# Side-chain swaps in a nanobody against a bacterial CoA-binding domain protein

The target was a bacterial CoA-binding domain-containing protein. Its site consisted mostly of loops, with a short stretch of helix and a tyrosine on a strand.

Target sequence: MHPEHFLFTGTEGGHMSQSPGQLNSGGDAACELPRGNPPEEQIRRLLGEIRSVAIVGISDKPERDSYRVAAYLQRQGYYILPVNPNVSEVLGEKAYRQLTELPEKPDAVVVFRRPDAVPEIVEQARQVGAKILWLQLGIVNNAAADKARAAGMIVVQNRCIMQDHLRLQTALPDP

Starting nanobody sequence: QVQLQESGGGLVQPGGSLRLSCAASGTLSSIPRIGWYRQAPGKERELVASINSKGYANYAESVEGRFTISRDNVKNTLYLQMNSLKPEDTAMYYCRDNRKPSWGQGTQVTVSS

Computed backbone of the complex, before any changes:
């Protein structure tokens, strides 16, 4: 299912209002296609294995895609760890300024930030030992993804984790 | 590790009510988010409701307005109050720490016309 009210690029930030899906301001990097996404079978397995999900760039406004995706994951039983220095609480969970301040290691890091913010997020994800880096719709940074993979992470780019979960119907752990 | 045990299931007519209990062997408040899940025959398990240590609750769309999750940290017990039960609510119900992979024995709820 394609999230229609999600659609106007599907990401937070990336232009004057920092909305997701804004293309980079220059060059070929602004339109790069994702490389190295795992096969669907692996994505299905990963969605069934992860328990905790850090959501970087999450909004506290219910109409924003990052909120809606986080709410969906919470309803599916994932433990949500909001990350945004401008938000204090989302969906009843405390928000943290950055990944390195999380009270526990997230299994996955889901990113709703402009592609040029991804390298810093990769470094923080490496420091906390996250296993998966998931860049939402419209967010591609192959150089940063390569670095994350070299550090041992599995990287998904330019996909909506909510849509993949709905389509693949990955069960909670122990299906 | 906190152990969880479900109880309170049974047979009820459509429109009826049941209250499920989930007794914790340790400190319930140490679990950041705990939930009720259900599995109908031939279907996958689904989250029904969850609640964090501050009392923030989340519900599946199919049960919102009919079910209420609550926790009693003194008694170390999680509850699911189920009102206006429908045949489609028939399932095995489980409580679970949202971070953990394991499931208990569950408690059967059967809504039969």
């Amino acid at each position: 299912m394609h999230p229609e009210h999600f659609l106007f690029t599907g990401t937070e930030g990336g232009h004057m209002s920092q909305s997701p899906g804004q293309l980079n301001s220059g060059g070929d990097a602004a339109c790069e296609l994702p490389r190295g996404n795992p096969p669907e079978e692996q994505i299905r397995r990963l969605l069934g294995e992860i328990r905790s999900v850090a959501i970087v760039g999450i909004s506290d406004k219910p109409e924003r895609d990052s909120y809606r995706v986080a709410a969906y994951l919470q309803r599916q039983g994932y433990y949500i760890l909001p990350v945004n220095p401008n938000v204090s609480e989302v969906l009843g969970e405390k928000a943290y300024r950055q990944l390195t301040e999380l009270p526990e290691k997230p299994d996955a890091v889901v990113v709703f930030r402009r592609p040029d913010a991804v390298p810093e997020i990769v470094e923080q994800a490496r420091q906390v030992g996250a296993k998966i880096l998931w860049l939402q719709l419209g967010i591609v940074n192959n150089a940063a993804a390569d670095k994350a993979r070299a550090a041992g992470m599995i990287v998904v780019q330019n996909r909506c984790i909510m849509q993949d979960h709905l389509r693949l119907q990955t069960a909670l752990p122990d299906p | 590790q906190v152990q969880l045990q479900e109880s309170g299931g049974g047979l009820v007519q459509p429109g009826g009510s049941l209250r499920l209990s989930c007794a914790a062997s340790g400190t319930l408040s140490s679990i950041p988010r705990i939930g009720w899940y259900r599995q109908a025959p031939g279907k996958e398990r689904e989250l029904v409701a969850s609640i964090n240590s501050k009392g923030y609750a989340n519900y599946a769309e199919s049960v919102e307005g009919r079910f209420t999750i609550s926790r009693d940290n003194v008694k170390n017990t999680l509850y699911l109050q189920m009102n206006s039960l429908k045949p489609e609510d028939t399932a095995m119900y489980y409580c679970r720490d949202n971070r953990k992979p394991s499931w208990g024995q569950g408690t059967q709820v059967t809504v039969s016309s």

All structures and binding outcomes described here were predicted, and none was measured. Residues are numbered sequentially along each chain, not by an antibody scheme.

In the starting model, the binder's CDR1 and CDR3 met target Tyr79, while CDR2 reached target Arg75, Leu91 and Gly92. Each trial modified the parent sequence, meaning the best design up to that point.

## Trial 1: Y56H

The complex bearing Y56H was predicted to be looser than that of the parent sequence. In CDR2, binder Tyr56 had rested against target Leu91 and Gly92. The smaller histidine may have covered this loop less well, but the variant could not be placed reliably.

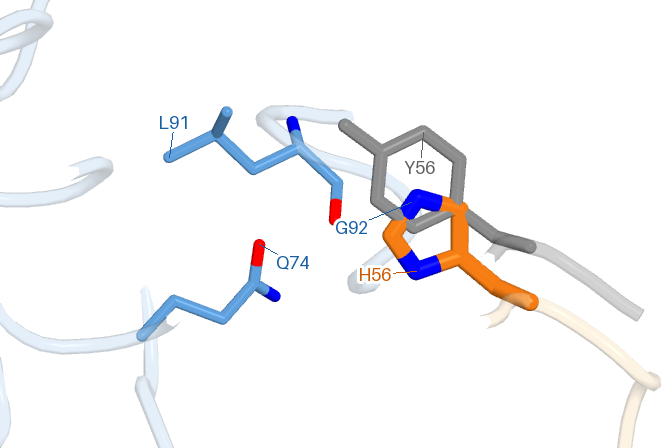
Y56H, with the old side chain in gray, the new one in orange, and target Gln74, Leu91 and Gly92 in blue. The close-ups each come from a single predicted structure, whose polar contacts are dashed; some don't hold up in repeat predictions, and the text doesn't count them.

## Trial 2: K54H/Y59W

For K54H/Y59W, the predicted strength of binding shrank. In CDR2, binder Lys54 had grazed target Glu89, and the backbone of binder Tyr59 had hydrogen-bonded to target Arg75. The variant's position was uncertain, and neither swap could be singled out.

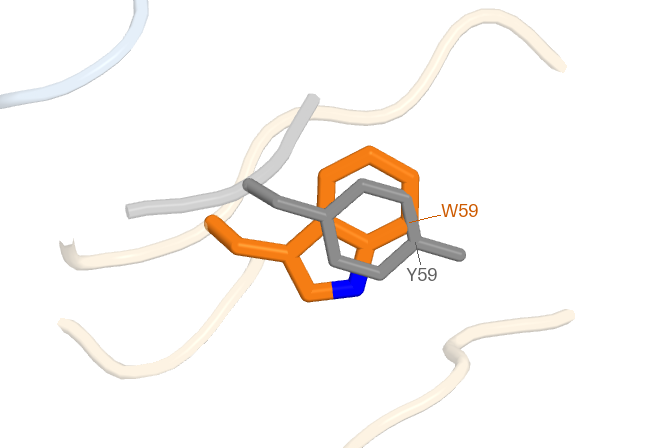
Y59W, with no target residue near enough to be drawn.

## Trial 3: P32R

The P32R variant lost predicted affinity. Binder Pro32, in CDR1, had lain against target Tyr79. No dependable complex emerged, though a long, flexible arginine plausibly fitted the aromatic ring less well than compact proline.

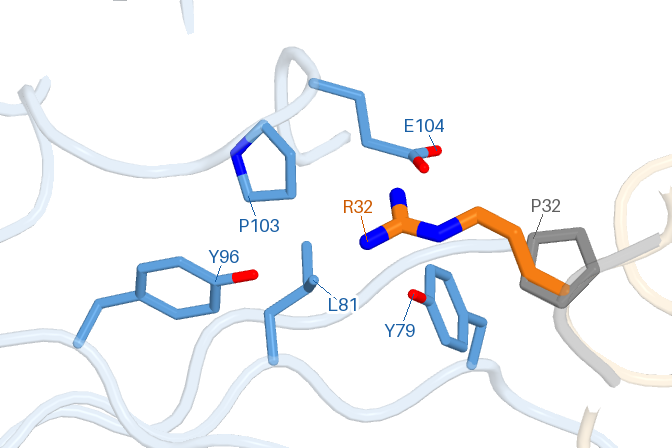
P32R overlaid on the earlier design's pose, with target Tyr79, Leu81, Tyr96, Pro103 and Glu104.

## Trial 4: R96F/N98R

With the parent sequence as the baseline, R96F/N98R lowered computed affinity. In CDR3, binder Arg96 had sat near the like-charged target Arg51, while binder Asn98 touched target Gly77 and hydrogen-bonded to its backbone. Moving the positive charge to position 98 may have sacrificed that bond, but the model was too uncertain to tell.

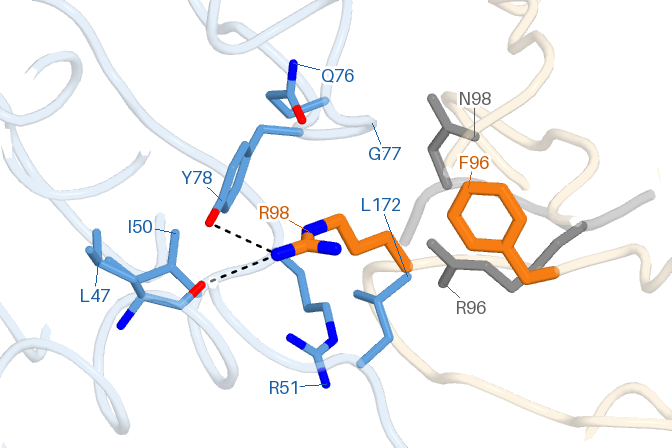
R96F and N98R amid target residues including Arg51, Gly77, Tyr78 and Leu172.

## Trial 5: N52F/N98H

Predicted affinity after N52F/N98H stood below that of the parent sequence. Binder Asn52 in CDR2 and Asn98 in CDR3 had hydrogen-bonded to the target backbone at Gly92 and Gly77, respectively. Bulkier rings may have disrupted either bond, although the new contacts could not be established.

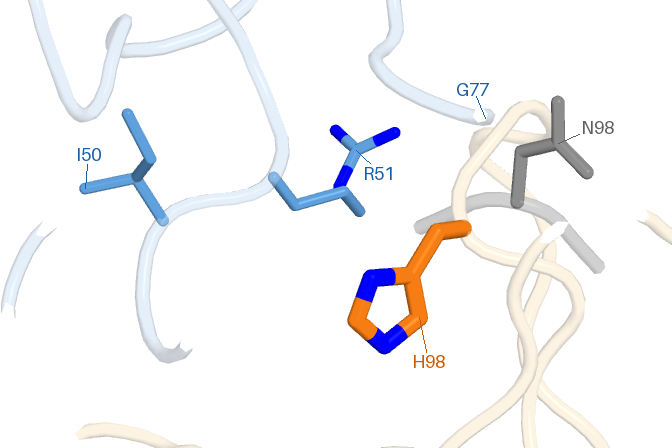
N98H with target Ile50, Arg51 and Gly77.

## Trial 6: Y56Q

Modelling placed Y56Q below the parent sequence. Glutamine lacks the flat ring that binder Tyr56 had laid against target Leu91 and Gly92, a possible reason why no convincing arrangement was found.

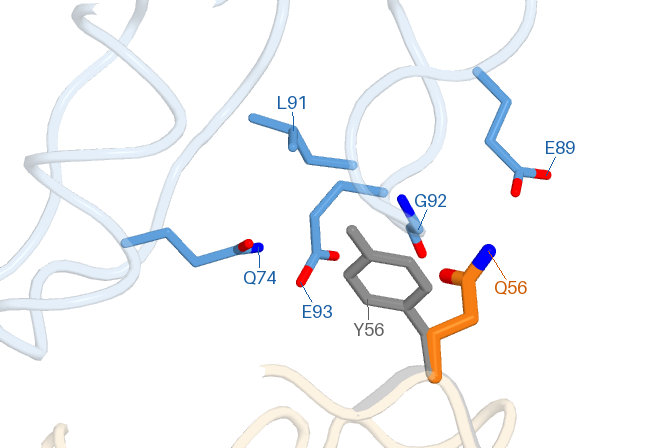
Y56Q overlaid on the earlier design's pose, with target Gln74, Glu89, Leu91, Gly92 and Glu93.

## Trial 7: R99N

The complex bearing R99N was expected to be looser than that of the parent sequence. Binder Arg99, in CDR3, had leaned on target Tyr79. Asparagine offers less reach and no charge, but its contacts remained unresolved. The starting design was still the parent sequence.

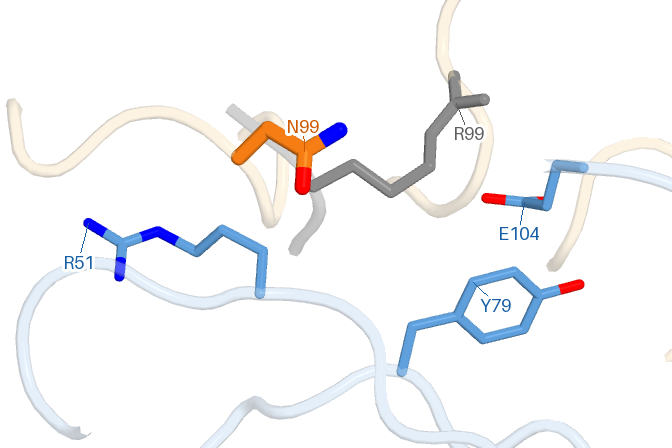
R99N with target Arg51, Tyr79 and Glu104.

## Trial 8: N58V/R96V

For N58V/R96V, the predicted strength of binding grew greatly. In CDR2, binder Asn58 had touched target Arg75, whereas Val58 lay against both Gln74 and Arg75 of the target helix, probably suiting the nonpolar stems of their side chains. Binder Val96 made no lasting contact but removed the like charge near target Arg51.

Binder Tyr37, in the framework, also gained a hydrogen bond to the backbone of target Gly77, and binder Arg99 and Pro101 settled against target Glu104 and Arg51, respectively. This trial alone could not separate the swaps, and both were carried forward.

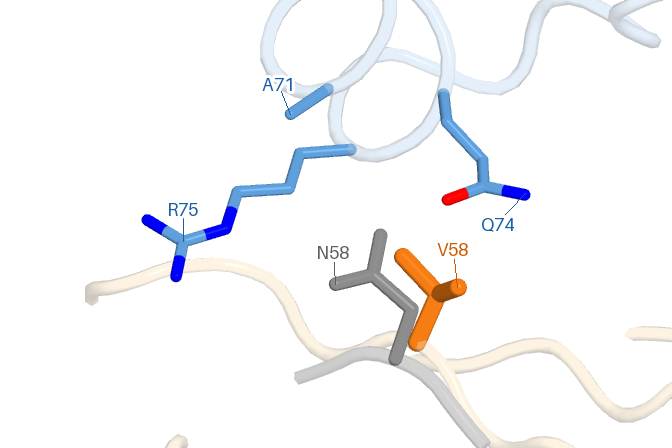
N58V with target Ala71, Gln74 and Arg75.

## Trial 9: Y56H/V96R

The Y56H/V96R variant gained predicted affinity and became the parent sequence. Binder His56 covered target Leu91 and Gly92 as tyrosine had, and binder Arg96 again approached target Arg51. The packing that binder Arg99 and Pro101 had just acquired was lost, so the contacts did not explain the gain.

This design differed from the trial 1 variant only by N58V, which pointed to binder Val58 as the source of the large gap between them.

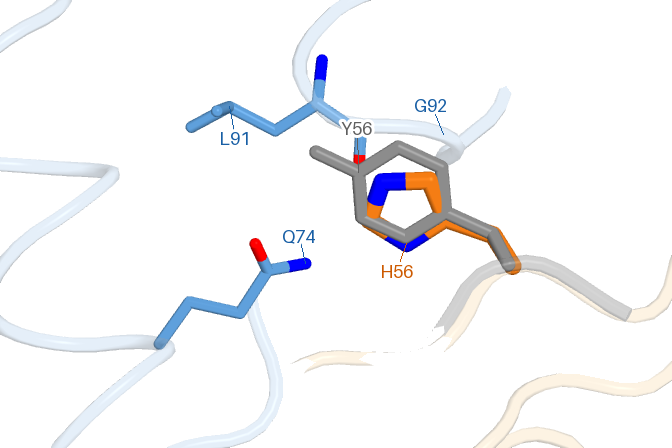
Y56H with target Gln74, Leu91 and Gly92.

## Trial 10: H56M/R99K

Relative to the parent sequence, H56M/R99K sharply lowered computed affinity. Binder Met56 only brushed target Gln74 and the loop that histidine had covered. Binder Arg99 had contacted target Tyr79 and formed a salt bridge with target Glu104, whereas Lys99 made only a backbone hydrogen bond to target Arg51. Binder Tyr37 also lost its hydrogen bond. Charge alone apparently did not preserve arginine's contacts, though either swap could have driven the decline.

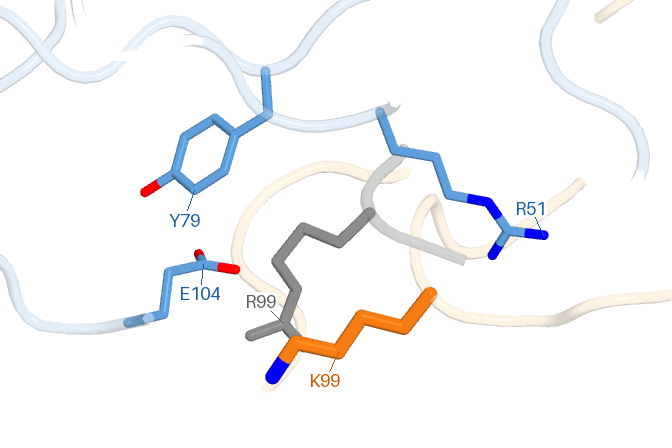
R99K with target Arg51, Tyr79 and Glu104.

## Trial 11: P32D

Predicted affinity after P32D stood below that of the parent sequence. Binder Asp32 replaced proline's packing against target Tyr79 with a hydrogen bond, and brought a negative charge close to target Glu93. Repulsion and lost nonpolar contact probably outweighed the new bond.

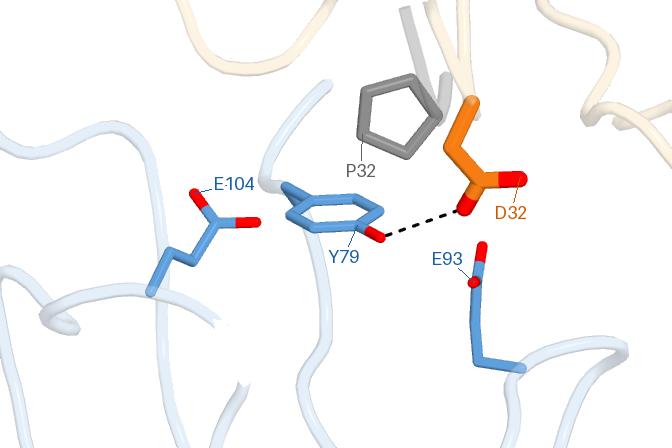
P32D with target Tyr79, Glu93 and Glu104.

## Trial 12: N98I

Modelling placed N98I above the parent sequence, and the swap was carried forward. Binder residue 98 gave up its hydrogen bond to target Gly77 and instead rested against target Tyr79, while binder Pro101 regained contact with target Arg51. Binder Tyr37 lost its bond to target Gly77, and binder Leu47 left target Arg75. Nonpolar contact with the tyrosine ring seemed to be worth more than these losses.

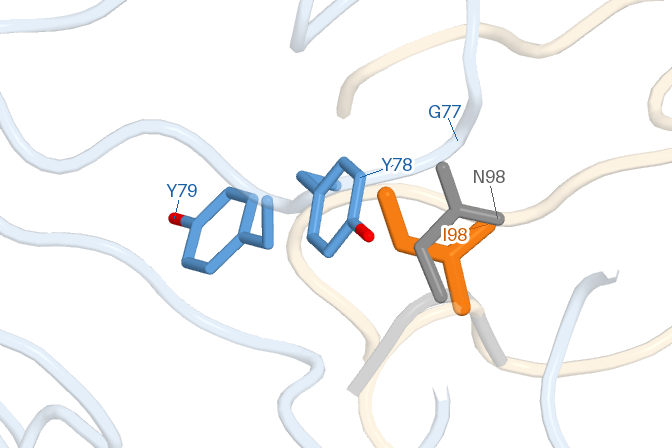
N98I with target Gly77, Tyr78 and Tyr79.

## Trial 13: Y59H/R99N

The complex bearing Y59H/R99N was predicted to be much looser than that of the parent sequence. Binder residue 59 only skimmed target Arg75 before and after. Binder Asn99 stayed against target Tyr79, but the salt bridge to target Glu104 became a hydrogen bond. Losing that charge pair was the likelier cause, consistent with R99N alone in trial 7.

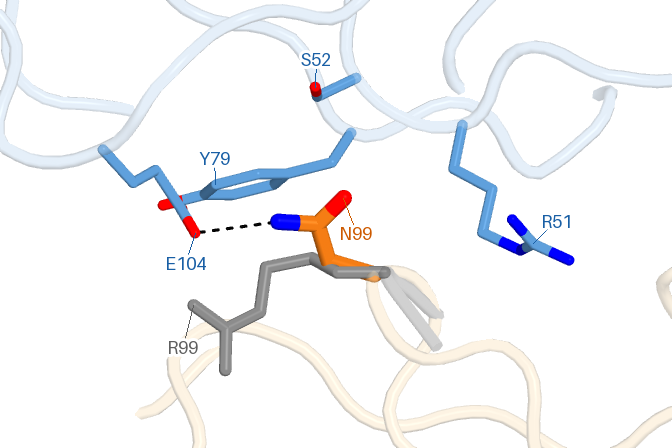
R99N with target Arg51, Ser52, Tyr79 and Glu104.

## Trial 14: I98G/S102W

For I98G/S102W, the predicted strength of binding shrank markedly. Binder Gly98 lost isoleucine's contact with target Tyr79, and binder Pro101 no longer rested on target Arg51. Also in CDR3, binder Ser102 had grazed target Pro175, while Trp102 found no stable partner. Lost packing and a more flexible loop were plausible causes, although tryptophan may have contributed.

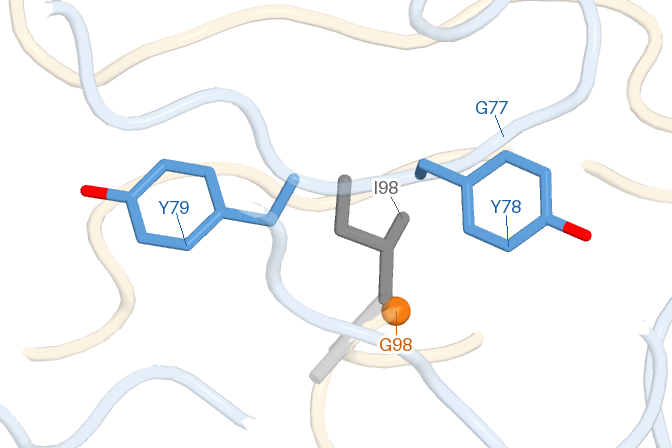
I98G with target Gly77, Tyr78 and Tyr79.

## Trial 15: R96G/P101A

The R96G/P101A variant roughly kept its predicted affinity and was not adopted. Binder Gly96 removed the like charge near target Arg51, while binder Ala101 traded proline's packing there for glancing contacts with target Arg51, Pro173 and Pro175. Either the effects cancelled or neither mattered much.

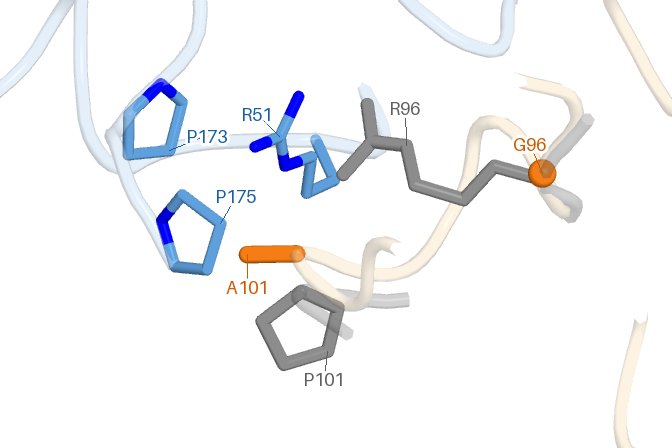
R96G and P101A with target Arg51, Pro173 and Pro175.

## Trial 16: H56R/K100Y

Against the parent sequence, H56R/K100Y greatly lowered computed affinity. Binder His56 had covered target Leu91 and Gly92, whereas binder Lys100, in CDR3, had scarcely reached target Arg51. Arginine may have suited the leucine patch poorly, but with paired swaps and no trustworthy structure, the cause remained open.

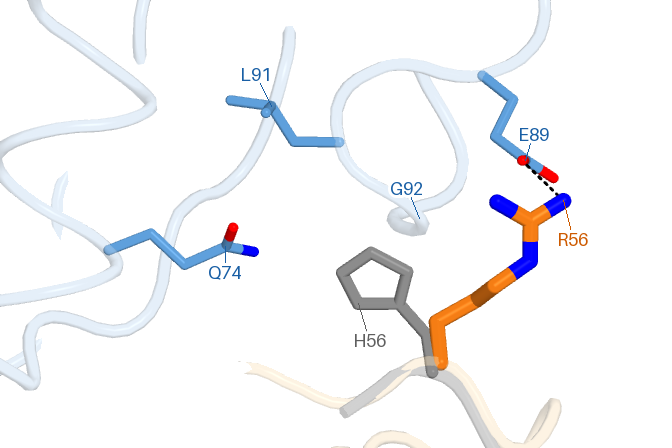
H56R with target Gln74, Glu89, Leu91 and Gly92.

## The resulting design: Y56H/N58V/N98I

The best design came from trial 12 and carried Y56H/N58V/N98I. It was predicted to bind far better than the starting nanobody, and its interface was modelled with confidence.

Final sequence: QVQLQESGGGLVQPGGSLRLSCAASGTLSSIPRIGWYRQAPGKERELVASINSKGHAVYAESVEGRFTISRDNVKNTLYLQMNSLKPEDTAMYYCRDIRKPSWGQGTQVTVSS

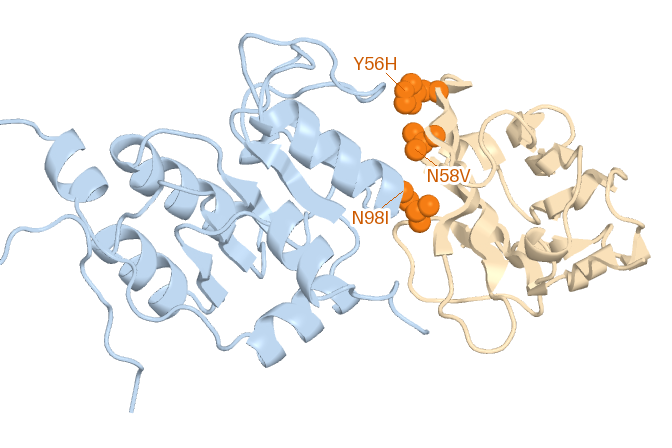
The final complex, with the target in pale blue, the binder in pale orange, and the Y56H, N58V and N98I side chains as orange spheres.

## What this target wants from a binder

The predictions favored branched nonpolar side chains at binder positions 58 and 98: valine against target Gln74 and Arg75, and isoleucine against target Tyr79. That tyrosine was also surrounded by binder Pro32, Arg33 and Arg99, with the arginines forming salt bridges to target Glu93 and Glu104, respectively. At binder position 56, a ring against target Leu91 and Gly92 was preferred, although histidine fared well only alongside Val58.

Further support came from binder Asn52 bonding to target Gly92, binder Lys54 pairing with target Glu89, and framework contacts along the target's C-terminal tail, none of them tested in isolation. Binder Arg96 was tolerated despite the nearby positive charge.

The predictions argued against charged residues at binder position 32 and against replacing Arg99. They also disfavored flexible chains at binder position 56 and glycine, histidine or arginine at 98, although most of that evidence came from paired swaps.